# Fitting a helix and a strand to a MaoC family dehydratase

An exposed β-strand edge offers a binder backbone hydrogen bonds, but the side chains around it have to be satisfied too. At this site on a MaoC family dehydratase N-terminal domain-containing protein from a Theionarchaea archaeon, oily phenylalanines lie among aspartates, histidines and arginines. The chemical problem is to cover the greasy surface without stranding polar groups away from water.

Target sequence: MGIFFEDIKIGEKHTSSGRTITETDIVSFAGLSGDYNPLHVDKEYAEKSLFNQRIAHGALTFAVMTGFWDQLGFLRETVIAFYGVDRMRFIRPVFIGDTIYLELEFTEKLDKGKNGLVAIQNTVFNQKHEEVMACRSLLLVKKKMQQV

Starting binder, an 84-residue miniprotein: GKITREEMWMLLMALMDAFADAGGGDSDAFFSWEFDENGQLTLEAGKDDDEPLEATFNVDDVDSEEFARYMREFLEEFKEEFLN

The starting binder laid its first helix across the target and paired its first strand with the target's strand from Y83 to M88. All structures and binding outcomes here were computed rather than measured. Each variant was built on the running best and compared with it.

## The helix face and the paired strand

The first variant, M16->Q, changed a binder helix residue that rested against the target's F62, M88 and F90. The computed result was far weaker binding, with no reliable bound arrangement to inspect. Glutamine is about as long as methionine, but its amide needs hydrogen-bond partners that this oily patch probably could not supply.

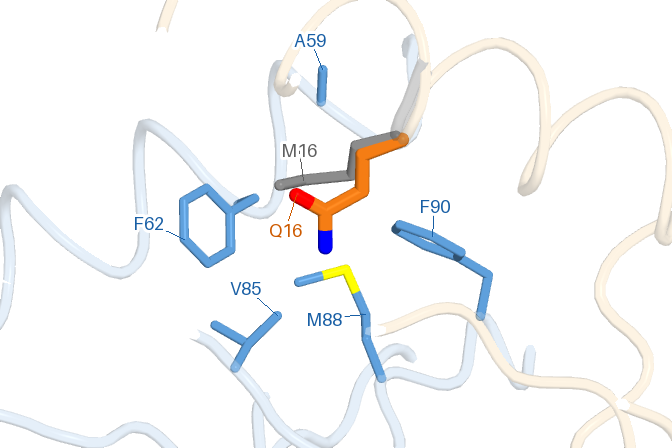
M16->Q laid onto the earlier design's pose near F62, M88 and F90, with the old side chain gray, the new one orange and target residues blue. Only one of the repeated predictions is pictured each time, with dashes for its possible hydrogen bonds; the text goes by what most predictions agree on, which may be fewer bonds.

Next came F19->I + S32->M + W33->M + F35->I. On the helix, F19 had touched the target's F90. On the strand, S32 had hydrogen-bonded to the target's D86 and R87 backbone, W33 had covered F82, G84 and V85, and F35 had paired with the Y83 backbone. This variant looked like a far worse binder in the prediction, and its placement was uncertain. Losing aromatic surface and the serine hydroxyl together may have been too much, though no single mutation could be blamed.

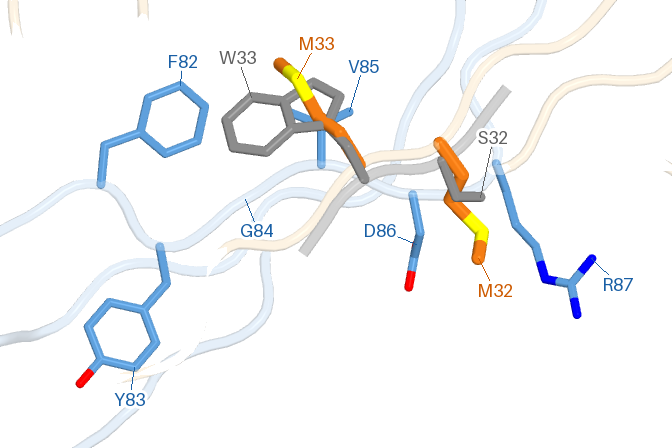
W33->M and S32->M beside the target strand from F82 to R87.

W33->H changed only the binder tryptophan that lay over the target's F82, G84 and V85 and paired with the V85 backbone. The predicted effect was much weaker binding, and again the model could not place the binder with confidence. A target glycine leaves room for a broad ring, and the smaller, more polar histidine presumably filled that room poorly.

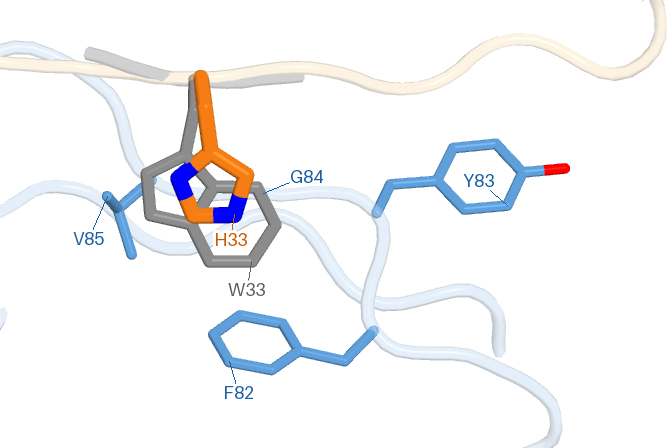
W33->H laid onto the earlier design's pose, with target residues F82 to V85.

In D21->H + F31->W, the binder's D21 had hydrogen-bonded to the target's H40 while sitting near the like-charged D35, and F31 had paired with the M88 backbone. Carrying both mutations, the binder was expected to attach less firmly. Yet H21 kept the bond to H40 and touched N37, while W31 kept its pairing and added packing on M88. The contacts did not explain the loss.

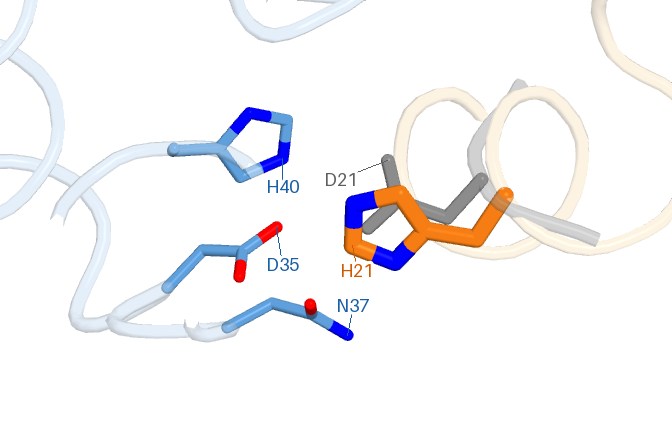
D21->H near the target's D35, N37 and H40.

## The edges of the interface

F35->I was then tried alone, at the binder strand position whose backbone bonded to the target's Y83. Binding was computed to be essentially unaltered. Isoleucine made the same backbone bond, suggesting that the ring mattered little and that this mutation alone did not account for the earlier four-mutation loss.

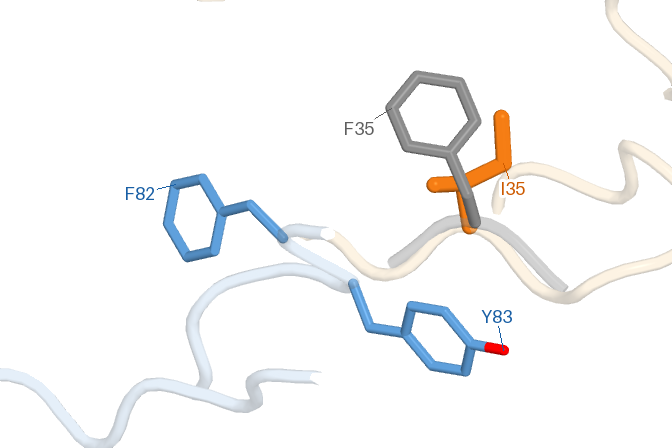
F35->I beside the target's F82 and Y83.

W9->M replaced a binder helix tryptophan that leaned on the target's F82. The modelled variant looked neither better nor worse, so W9 stayed. Methionine made no lasting contact with the target, which suggested that this tryptophan contributed much less than W33.

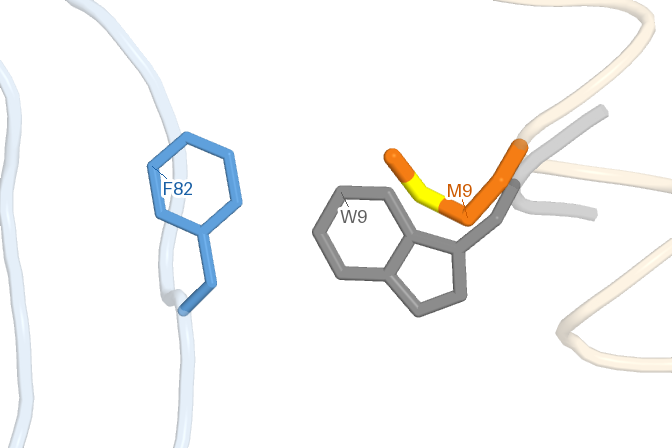
W9->M near the target's F82.

A14->R put a long, charged side chain at a binder helix position that had no consistent target contact. The predicted effect was stronger binding, and this became the running best. The arginine only grazed the target's S33, too little to explain the gain, although its charge may have suited the nearby acidic D35.

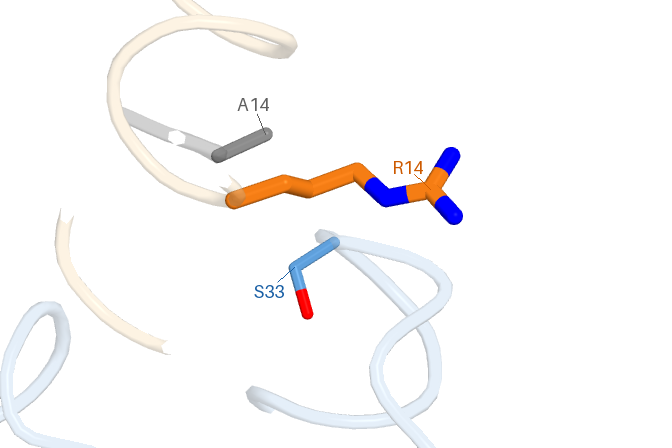
A14->R near the target's S33.

F30->D + E37->Q altered the binder's F30, which lay against the target's R87 and R89, and its loop residue E37, which hydrogen-bonded to Y83. With these mutations, the binder was predicted to hold far less firmly. D30 stayed against both arginines and formed a salt bridge with R87, while Q37 touched Y83 without the hydrogen bond. An exposed salt bridge may be a poor trade for a ring lying along arginine side chains, but the lost bond to Y83 could also have mattered.

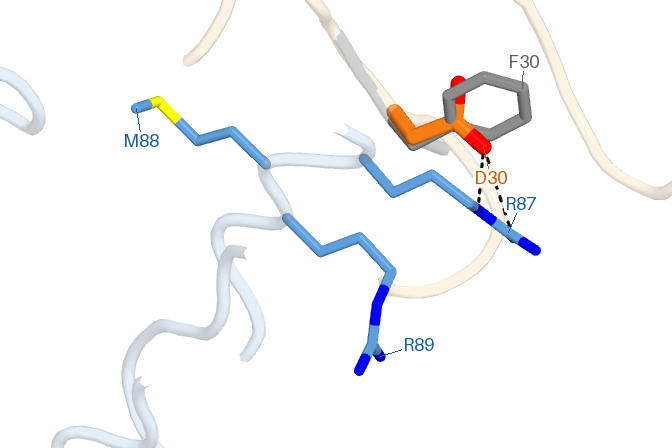
F30->D beside the target's R87, M88 and R89.

## The strand's flank and the loop after the helix

R14->L + E34->L made two charged binder residues hydrophobic: R14 had brushed the target's S33, and E34 had touched L138. Computed binding was about the same, and neither mutation was kept. L14 skimmed S33 and D35, while L34 spread over G84, V85 and L138. Better packing at 34 might have offset the loss of the arginine, but the pair could not show that.

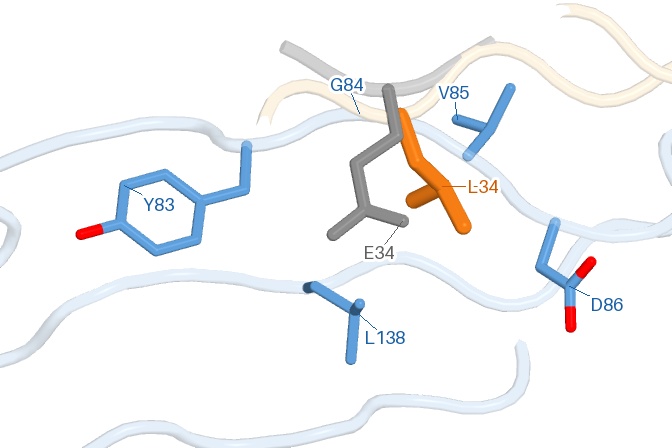
E34->L near the target's L138 and its strand from Y83 to D86.

D21->G + G24->A removed the binder aspartate that bonded to the target's H40, touched L39 and sat near D35, and added a methyl group to a loop glycine just within reach of F51. This looked like a worse binder in the model. A24 settled against F51, but G21 lost hold of the target. Those lost contacts, or glycine's tendency to loosen a helix, may have outweighed any relief of charge repulsion.

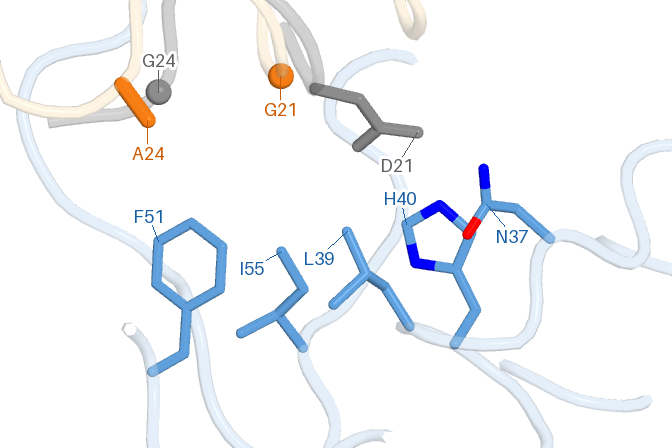
D21->G and G24->A, with the target's N37, L39, H40, F51 and I55.

E34->M returned to the binder glutamate that touched the target's L138. Binding was predicted to get stronger, and the mutation was carried forward. Methionine reached across Y83, G84, V85 and L138, and the binder's R14 now packed against S33. A flexible, uncharged chain seemed to suit this largely nonpolar surface. Leucine had covered much of it too, but had never been tested alone.

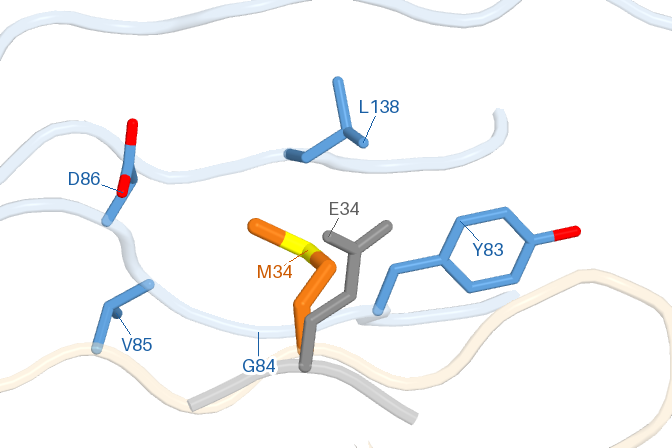
E34->M beside the target's Y83, G84, V85 and L138.

D17->N + G25->F changed a helix residue and a loop residue. The binder's D17 had touched the target's H57 and A59 and bonded to the A59 backbone, but lay against the like-charged D35. G25 had scarcely reached F51. The variant was predicted to attach more firmly and became the running best.

N17 hydrogen-bonded to D35 and to the backbones of G58 and A59, while F25 nestled among F51, I55, F90, I91, R92 and P93. The binder's R14 eased off S33, and its M16 off F90. Turning a repulsion into a hydrogen bond and filling a hydrophobic hollow were both plausible benefits, and their shares could not be separated.

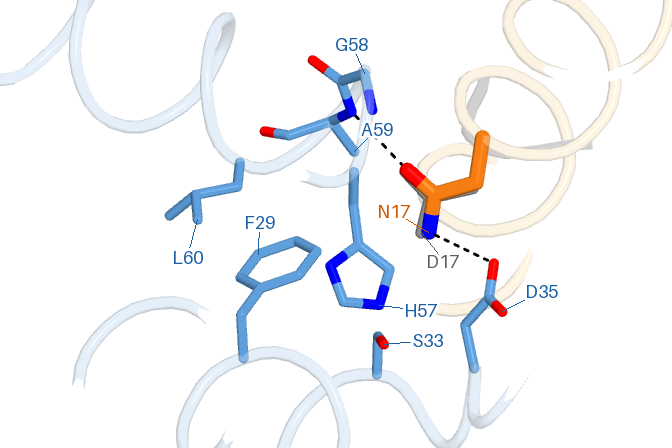
D17->N with target residues including D35, H57, G58 and A59.

## The arginine pair and the length of the helix

F30->W enlarged the binder ring lying on the target's R87 and R89. Computed binding hardly changed, so phenylalanine stayed. Tryptophan touched the same arginines, while elsewhere the binder's D48 gained a backbone hydrogen bond to R87 and R14 packed on S33 again. Either ring appeared adequate.

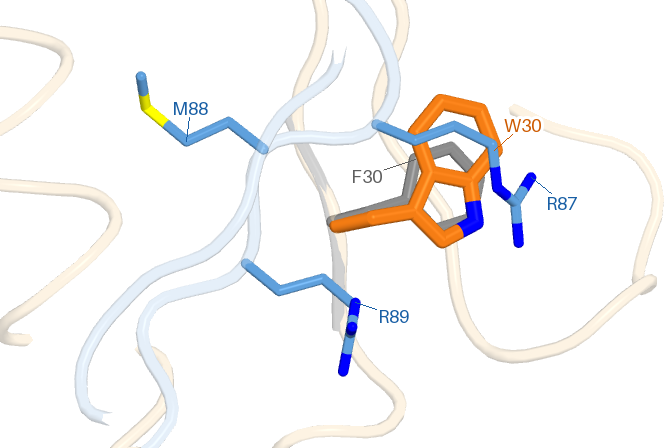
F30->W beside the target's R87, M88 and R89.

M13->F + D21->I + A29->F + F30->W spanned helix and strand. The binder's M13 had touched the target's F29 and A59, and D21 still bonded to H40 and touched L39 near D35. A29 had grazed M88 and R89, and F30 lay on the arginines. The variant looked like a better binder in the prediction, and all four mutations were kept.

F13 extended its packing to the target's F62, and I21 kept L39 while shedding both the hydrogen bond and the like charge. The contacts at binder positions 29 and 30 were unchanged. Elsewhere, the binder's M10 met the target's L32, and its D48 and D49 engaged R87 through a backbone hydrogen bond and a salt bridge, respectively. Since F30->W alone had been neutral, better helix packing and less repulsion were reasonable explanations, though neither was isolated.

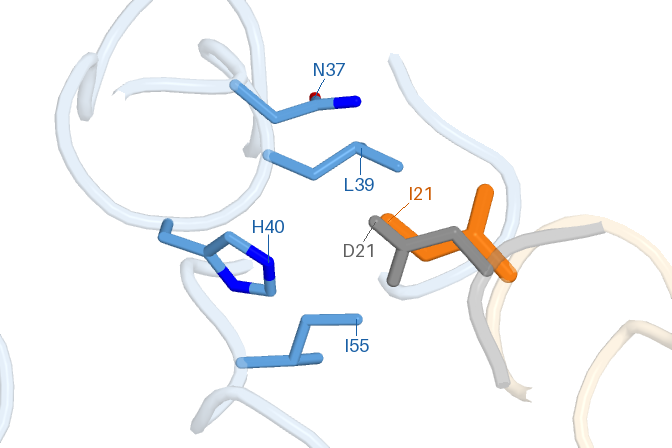
D21->I near the target's N37, L39, H40 and I55.

M16->Q was tried on this running best, where the binder's methionine touched the target's A59, F62 and M88. The expected effect was weaker binding. This time the complex could be placed, with Q16 against F62, M88 and F90. The binder's N17 gained a bond to H40 but lost its packing on D35 and its bond to the A59 backbone, while I21 reached N37 and F25 reached G58. As before, an amide in an oily patch was the probable cost.

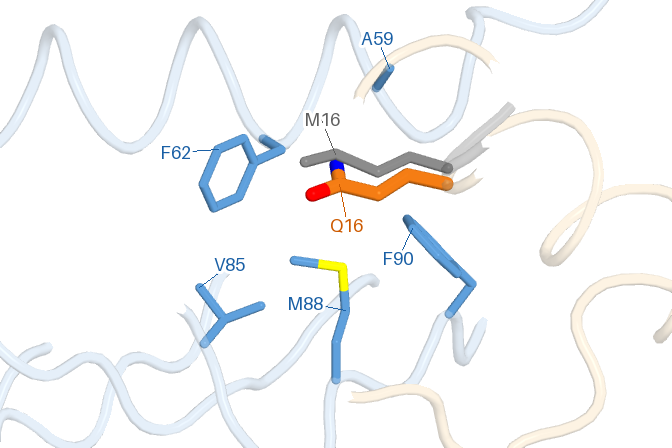
M16->Q among the target's A59, F62, V85, M88 and F90.

A20->M lengthened a binder helix residue that rested on the target's F90. The modelled binder attached about as firmly as before, so alanine was retained. Methionine added contact with H57 and G58, and the binder's F25 packed on I91, but the extra contact brought no evident benefit.

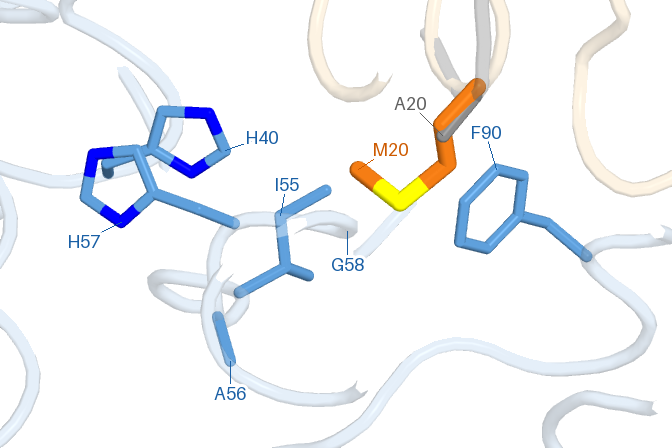
A20->M near the target's H57, G58 and F90.

## What this target wants

The best design carried M13->F + A14->R + D17->N + D21->I + G25->F + A29->F + F30->W + E34->M. It was predicted to bind far better than the starting design, with a confidently modelled interface.

Final binder: GKITREEMWMLLFRLMNAFAIAGGFDSDFWFSWMFDENGQLTLEAGKDDDEPLEATFNVDDVDSEEFARYMREFLEEFKEEFLN

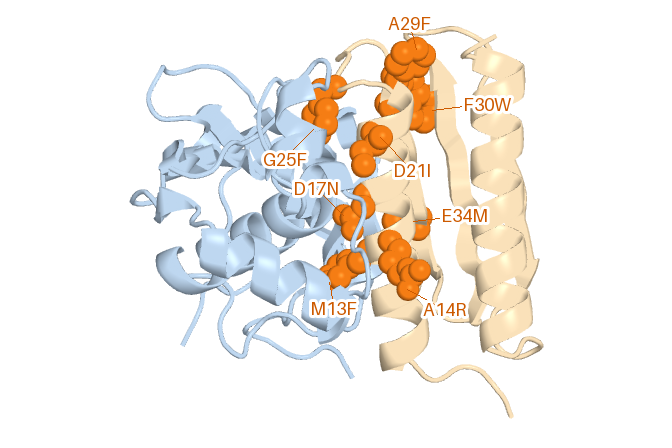
The whole final complex, with the target pale blue, the binder pale orange and side chains that differ from the start as orange spheres.

The predictions favor a binder strand paired with the target's Y83, V85 and M88, together with a helix covering the hydrophobic patch around F62. The clearest side-chain preferences are tryptophan at binder position 33, over the target's G84, and methionine at 16 and 34. Arginine at 14 also helped, for unclear reasons.

Evidence from combined mutations supports phenylalanine at binder position 13, a neutral hydrogen-bonding amide at 17, a hydrophobic residue at 21, a ring at 25 in the hollow by the target's F51, and an aromatic at 30 against its arginines. Binder positions 9, 20 and 35 tolerated the substitutions tried.

The models argue against a polar residue at binder position 16 or a smaller one at 33 and, more tentatively, against acids facing the target's D35, glycine at 21, or trading the ring at 30 for a salt bridge. Extra contacts alone did not reliably improve predicted binding.